An aspartate sits on a helix at one side of this binding site, offering a negative charge beside a stretch of small and uncharged side chains. It belongs to a MarR-type helix-turn-helix protein from Microbacteriaceae, our target, and the binder is a 113-residue nanobody. All the structures and outcomes here are computed predictions, with no affinity measurements behind them.

The target sequence: MDFFDALVRYETDLWNAAATDLTRETGLGLGTLQALRVIARHSPASRVNELSRDLGITIGAASKFVDRLERDGMASRTPHPEDRRSSLIALTPAGEQARKDGEDSLARTLSRLIGDADVTAATAVLRALQMRLTVSDQGITA

The starting nanobody, numbered sequentially rather than by an antibody scheme: QVQLQESGGGLVQAGGSLRLSCAASGNPIVIRIMGWYRQAPGKEREFVAAITIDGSPNYADSVKGRFTISRDNAKNTVYLQMNSLKPEDTAVYYCASWFMRYWGQGTQVTVSS

The predicted pose of the binder on its target:
Amino acid sequence: MDFFDALVRYETDLWNAAATDLTRETGLGLGTLQALRVIARHSPASRVNELSRDLGITIGAASKFVDRLERDGMASRTPHPEDRRSSLIALTPAGEQARKDGEDSLARTLSRLIGDADVTAATAVLRALQMRLTVSDQGITA
Amino acid sequence: QVQLQESGGGLVQAGGSLRLSCAASGNPIVIRIMGWYRQAPGKEREFVAAITIDGSPNYADSVKGRFTISRDNAKNTVYLQMNSLKPEDTAVYYCASWFMRYWGQGTQVTVSS
């Protein structure tokens, strides 16, 4: 129970602190920055599925997120060449600038809050635990 | 704090041109991305154009080829050159800092047929 409580409290507090700094410095919401980062990471063939998977949200929620980004001039959709019912998602120049500015802000906050603490072992443990959740959800095989 | 002031709106005949200006002051990080949005009566506000600090633009499909966004960083001013205007371009045009945290008062553009 101590690990669970420490993880939940730390994640919540870190997220809130990073979101506060990010909004103050750039005007971005942290959820928006994470969506921009996912789209950029899967460019040029980013889809709603990648956004849903990487953010841990439903396909419908991811699609609404992309709609908002497009309405705001941050991202654009083009029809998928092989499947007219799906779209490729790309950042606009404004979206790419916002991503870079937001990553710079987030990096400054993480440097201030984590500093020179050695997080390598903790990161490895968290990745291993995350992998165990994925295997458990599938029920039978990895 | 960012302050935004639009100018250059007015009445113009279809096929005509107008040039909107937006003078911006405030925090440099907020000024890095500037945009134009518009709202017609009874419609939601819609994206028109945005420009990055290095001058890279992007446009809504409805205005591509007709509108050009530009900026003069020495004057902290963003421009929207609107050519080949149509009656459906009639709206209040707003300059906004990116992320839509700060908006100008708006300038009316009316395109008569």

That aspartate is the target's Asp101, and it starts out in a salt bridge with Arg32 of the nanobody's CDR1. The binder's Ile33, Thr52 and Asn58 lie along the target's Thr92 to Ala98. Framework residues Tyr37 and Phe47 meet the target around Asp72 and Gly73, while CDR3 reaches from there to the loop holding the target's Gly27 and Leu28. Each mutant is made from, and compared with, the best design so far, which we call the template.

The first mutant has leucine in place of Val30, in CDR1, and is predicted to be harmless. Valine has no lasting contact with the target, whereas the longer leucine reaches the target's Thr26. The added touch brings no clear advantage, so the template keeps valine.

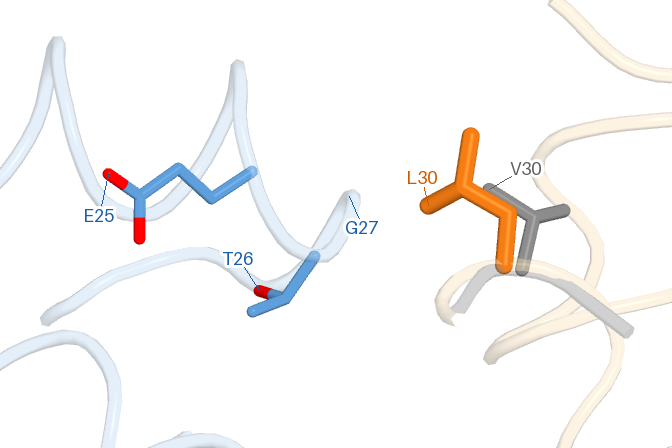
Leucine in place of Val30 near the target's Glu25, Thr26 and Gly27, with the old side chain gray, the new one orange and target residues blue. These views use one predicted model apiece and draw its polar contacts as dashes; the description keeps to bonds found in a majority of the models.

Valine in place of Phe99, in CDR3, leaves predicted affinity about where it was. The phenyl ring rests against the target's Gly27, Leu28 and Met74, and the shorter valine holds none of these contacts. The contacts do not explain why that loss costs so little. Phenylalanine stays.

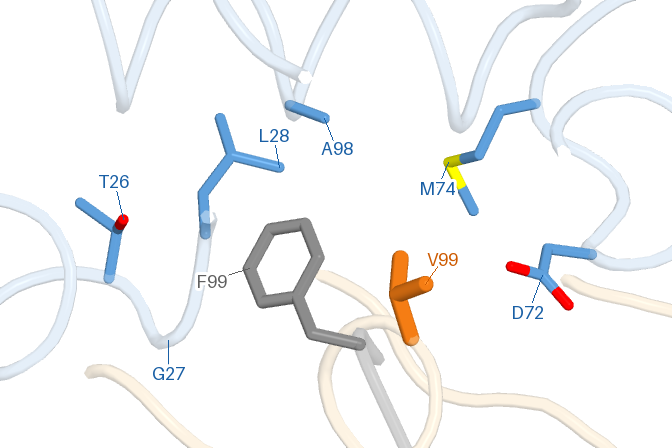
Valine in place of Phe99, with the target's Gly27, Leu28, Met74 and their neighbours.

With aspartate in place of Asn58, in CDR2, the nanobody is less likely to bind, by the model. Asparagine hydrogen-bonds to the backbone of the target's Gly73 and lies against Thr92 and Pro93; the mutant cannot be placed reliably on the target. Aspartate has nearly the same shape, but it is charged and lacks the amide's hydrogen-bond donor, which suggests that shape alone is not enough here.

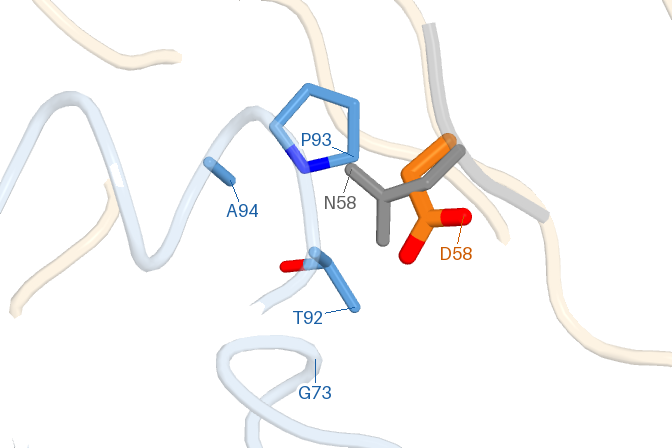
Aspartate in place of Asn58 beside the target's Gly73, Thr92, Pro93 and Ala94.

Leucine in place of Arg32 is expected to reduce affinity. Arginine both leans on the target's Asp101 and pairs with its charge, and with leucine no dependable binding pose emerges. A hydrocarbon side chain has nothing to offer a carboxylate, so the missing salt bridge is the likely cause.

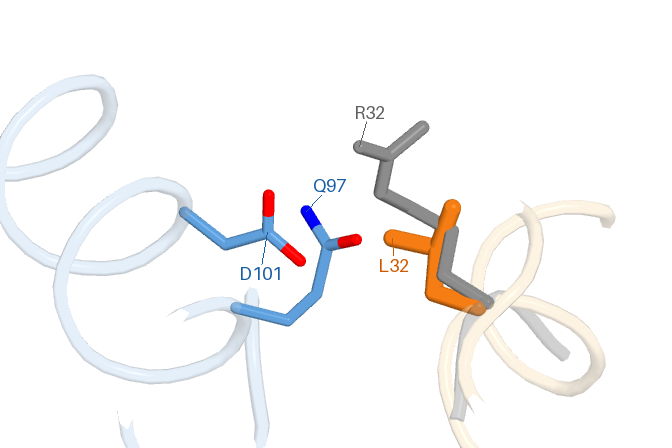
Leucine in place of Arg32, laid onto the earlier design's pose, with the target's Gln97 and Asp101.

Glycine in place of Trp98, in CDR3, is predicted to be helpful. Tryptophan lies against the target's Met74, while glycine only brushes Thr26 and Gly27. The gains appear in CDR1, where the binder's Ile29 and Val30 now both settle against the target's Thr26. Removing the bulky ring may let the nanobody sit closer to this part of the site. This mutant becomes the template.

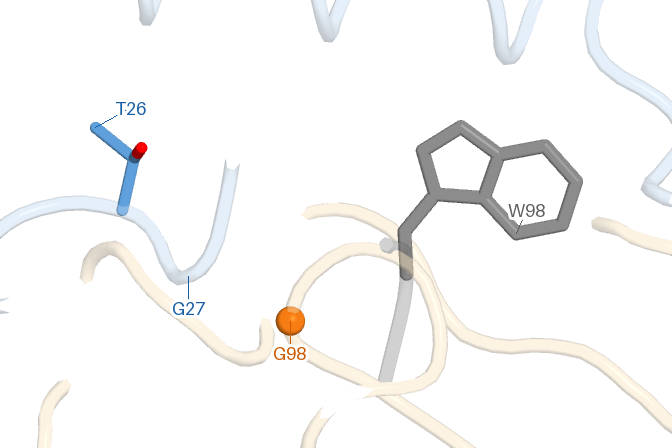
Glycine in place of Trp98 near the target's Thr26 and Gly27, with the old binder laid onto the new pose.

Next comes leucine in place of Met100, also in CDR3, which makes no real difference to predicted binding. Both side chains rest against the target's Asp72. They are nonpolar and similar in size, so they can plausibly fill the same space. The template retains methionine.

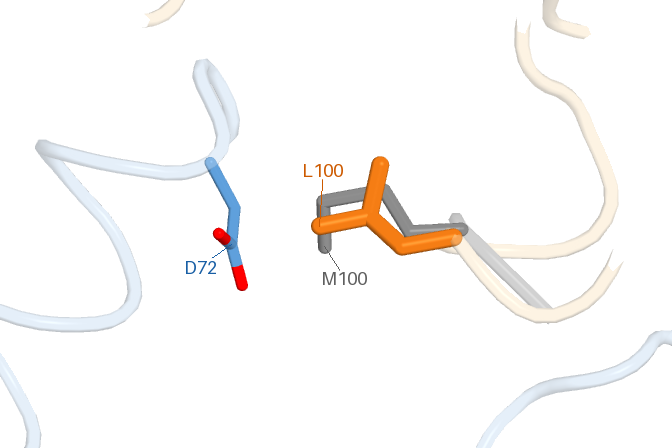
Leucine in place of Met100 next to the target's Asp72.

A mutant with glycine in place of Arg32 is far less likely to bind, by the model. The salt bridge to the target's Asp101 goes, and the nanobody has no convincing position on the target. Glycine gives up the side chain's reach as well as its charge, and it may also loosen CDR1.

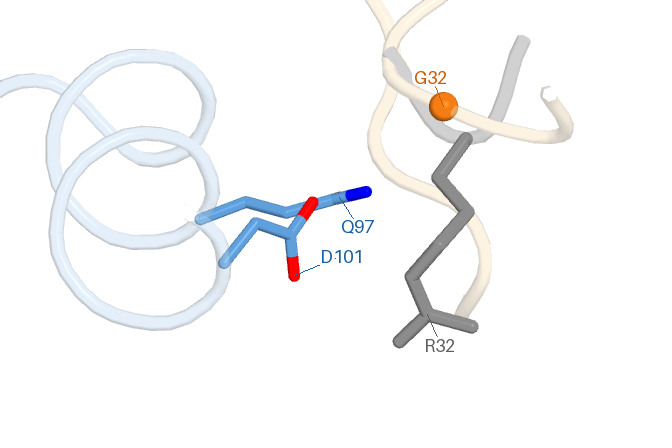
Glycine in place of Arg32, with the target's Gln97 and Asp101.

Tyrosine in place of Asn58 is predicted to be harmful. The ring still lies against the target's Thr92 and Pro93, but the hydrogen bond to the Gly73 backbone disappears. Elsewhere, the binder's Asn27 gains a hydrogen bond to the backbone of the target's Arg24. Neither that bond nor the retained packing seems to replace what the small amide provides.

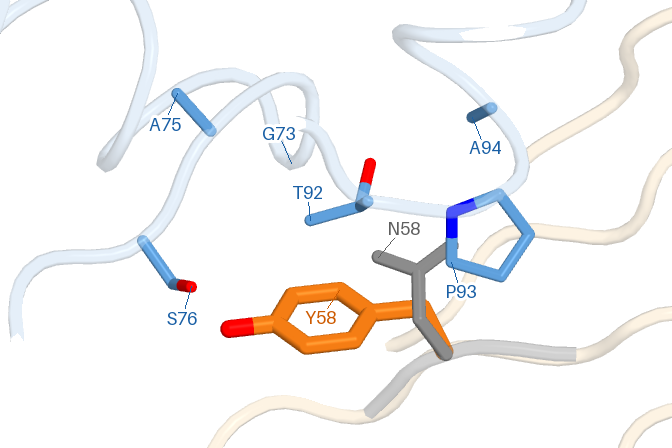
Tyrosine in place of Asn58 among the target's Gly73, Ser76, Thr92, Pro93 and Ala94.

The next mutant combines arginine in place of Ile29, in CDR1, with aspartate in place of Ser56, in CDR2, and the pair is expected to enhance affinity. Position 29 trades its contact with the target's Thr26 for a salt bridge with Glu25, though it also comes near the like charge of the target's Arg108. Aspartate sits against the target's Pro93, just as serine does. The salt bridge is a tempting explanation, but neither edit is tested alone, so the credit belongs to the pair. Both enter the template.

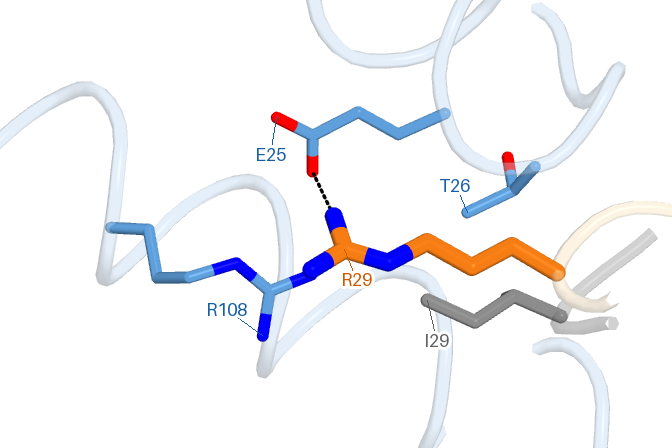
Arginine in place of Ile29, with the target's Glu25, Thr26 and Arg108.

With glutamine in place of Arg32, predicted affinity falls. Glutamine only grazes the target's Asp101, where arginine has close contact and a salt bridge. It is polar and can donate hydrogen bonds, but it is shorter and neutral. Taken with leucine and glycine, this points to a need for reach and positive charge together.

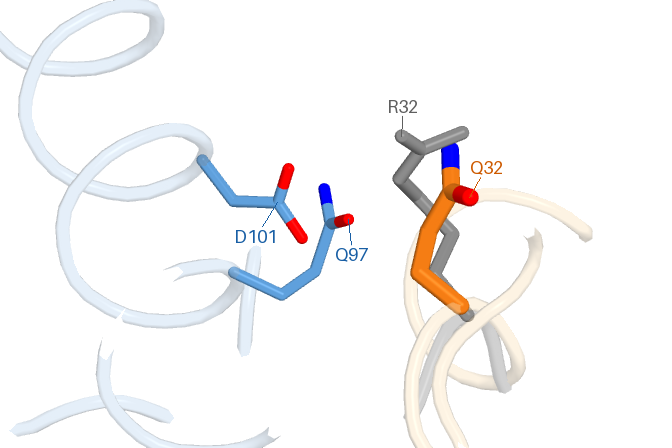
Glutamine in place of Arg32 facing the target's Gln97 and Asp101.

Histidine in place of Phe99 is predicted to be harmless. In the current template, phenylalanine touches the target's Thr26, Gly27, Leu28, Met74 and Ala98, and the smaller, more polar ring keeps all but Thr26. Given the earlier result with valine, this position looks tolerant despite its broad contact. Histidine offers no clear gain, so phenylalanine remains.

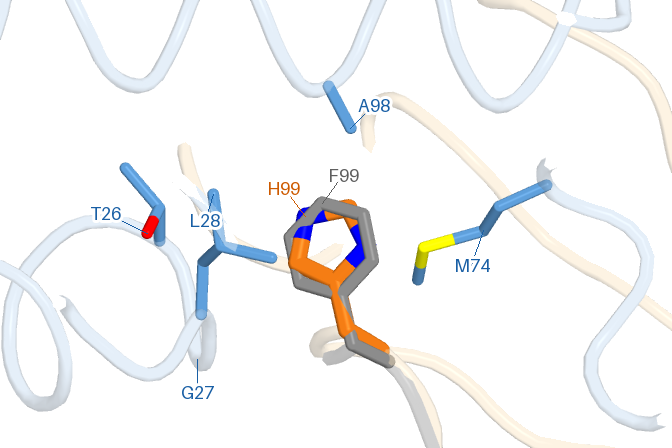
Histidine in place of Phe99 against the target's Thr26, Gly27, Leu28, Met74 and Ala98.

Threonine in place of Ile33, in CDR1, together with alanine in place of Thr52, in CDR2, is expected to reduce affinity sharply. In the template, isoleucine covers the target's Ala94, Gln97 and Ala98, and threonine meets Pro93 and Gln97. The double mutant finds no reliable pose. Both edits shrink side chains facing the same helix, probably leaving it poorly covered, though we cannot tell whether one edit or both are responsible.

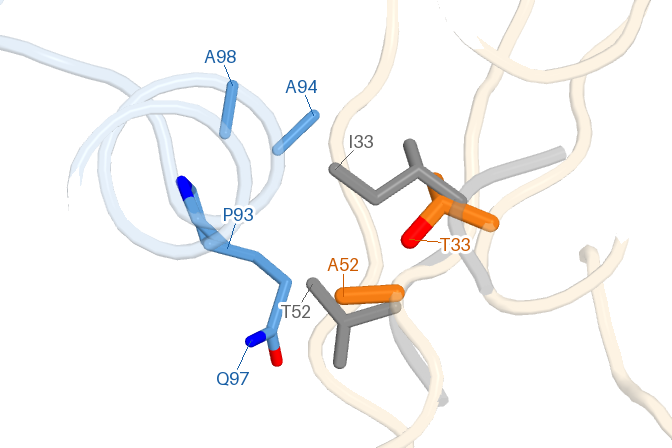
Threonine in place of Ile33 and alanine in place of Thr52, laid onto the earlier design's pose, with the target's Pro93, Ala94, Gln97 and Ala98.

Glycine in place of Asn58 makes binding less likely, by the model. In this template, asparagine hydrogen-bonds to the backbones of the target's Gly73 and Ala94 while resting against Thr92 and Pro93. Glycine maintains none of that. Unlike Trp98, this side chain apparently contributes more than the room it takes up.

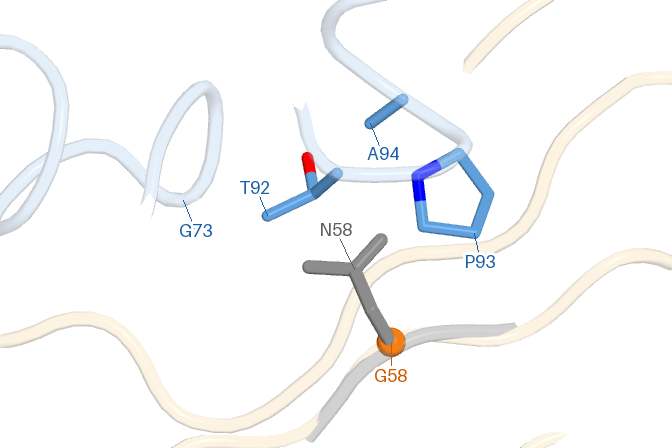
Glycine in place of Asn58, with the target's Gly73, Thr92, Pro93 and Ala94.

Leucine in place of Val30 returns, now alongside the binder's Gly98, Arg29 and Asp56, and is predicted to be helpful. Valine and leucine both touch the target's Thr26 here, so the contacts alone do not explain the gain. Perhaps the longer side chain fits more snugly after the surrounding changes. An edit that is neutral in one background can matter in another, and Leu30 joins the template.

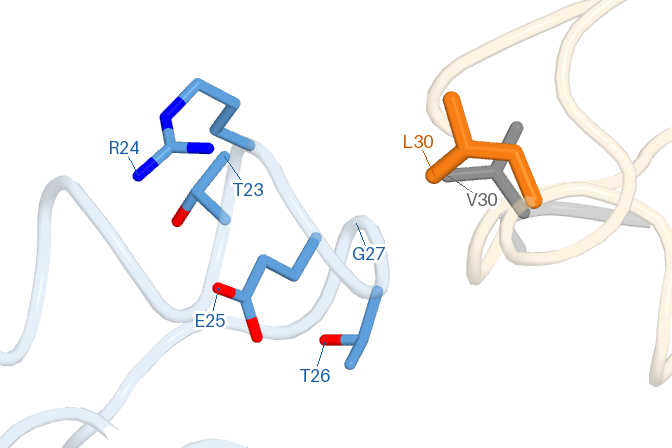
Leucine in place of Val30 beside the target's helix and loop from Thr23 to Gly27.

For isoleucine in place of Asn58, the model predicts a large loss of affinity. Asparagine's hydrogen bonds to the target's Gly73 and Ala94 cannot form, and the mutant has no trustworthy pose. A branched, nonpolar side chain would leave those backbone groups without a partner and may crowd them too. Every replacement tried here removes the amide, which is the likely common cause.

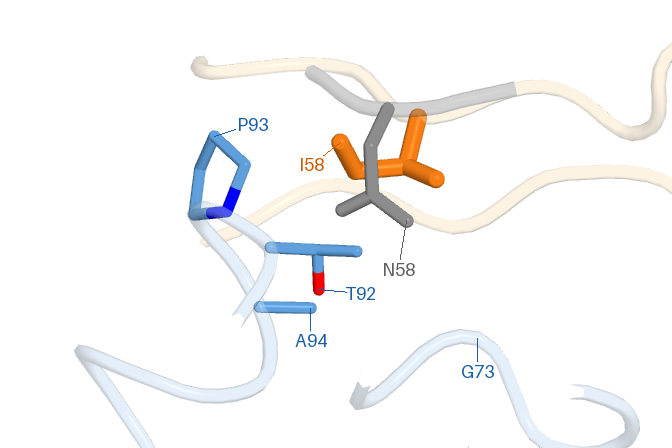
Isoleucine in place of Asn58 near the target's Gly73, Thr92, Pro93 and Ala94.

Alanine in place of Pro57, in CDR2, is expected to leave affinity essentially unchanged. Either residue makes only glancing contact with the target's Pro93. The loop does not appear to depend on proline's rigidity, and the template stays as it is.

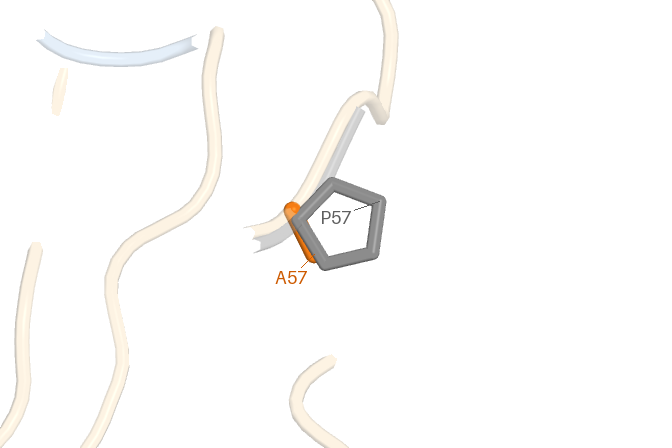
Alanine in place of Pro57, with no target residue close enough to be drawn.

Leucine in place of Met100, tried on the updated template, is predicted to be harmless. As before, both residues lie against the target's Asp72. This time a new background does not change the verdict, and methionine is kept.

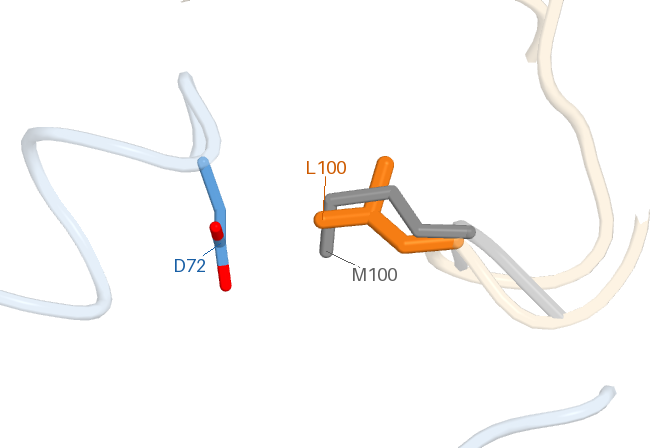
Leucine in place of Met100, shown with the target's Asp72.

The best design overall is the template carrying Arg29, Leu30, Asp56 and Gly98. By the model, it is far more likely to bind than the starting nanobody, although confidence in its interface is only moderate.

Its sequence: QVQLQESGGGLVQAGGSLRLSCAASGNPRLIRIMGWYRQAPGKEREFVAAITIDGDPNYADSVKGRFTISRDNAKNTVYLQMNSLKPEDTAVYYCASGFMRYWGQGTQVTVSS

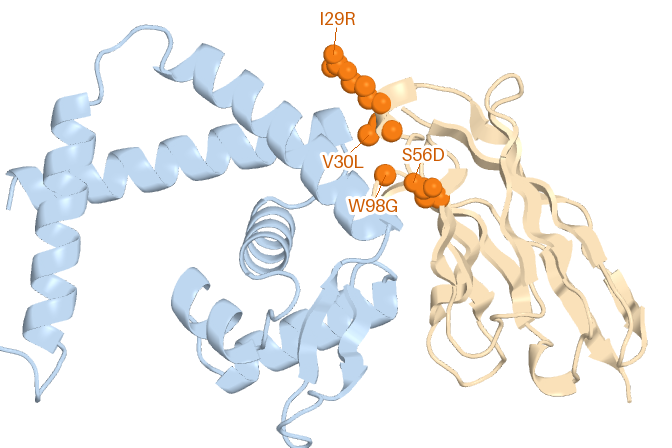
The whole final complex, with the target pale blue, the binder pale orange and the side chains that differ from the start as orange spheres.

What does this target want from a binder? The predictions most clearly favor a long, positively charged side chain at binder position 32, facing the target's Asp101, and a small, neutral amide at position 58, bonding to the backbones of the target's Gly73 and Ala94. They also favor keeping Ile33 and Thr52 as a pair against the target's helix from Pro93 to Ala98. The binder's Tyr37, Phe47 and Arg101 make contacts too, but their importance is untested.

Around the target's Thr26, the model prefers glycine to tryptophan at binder position 98 and, with the other retained edits present, leucine at 30. Arg29 and Asp56 are favored together, with a caveat: in the final structure, Arg29 no longer shows its salt bridge to the target's Glu25 and is still near the target's Arg108. Binder positions 57, 99 and 100 tolerate the replacements tried. The changes the predictions argue against are removing the charge at 32, giving up the amide at 58, and shrinking 33 and 52 together.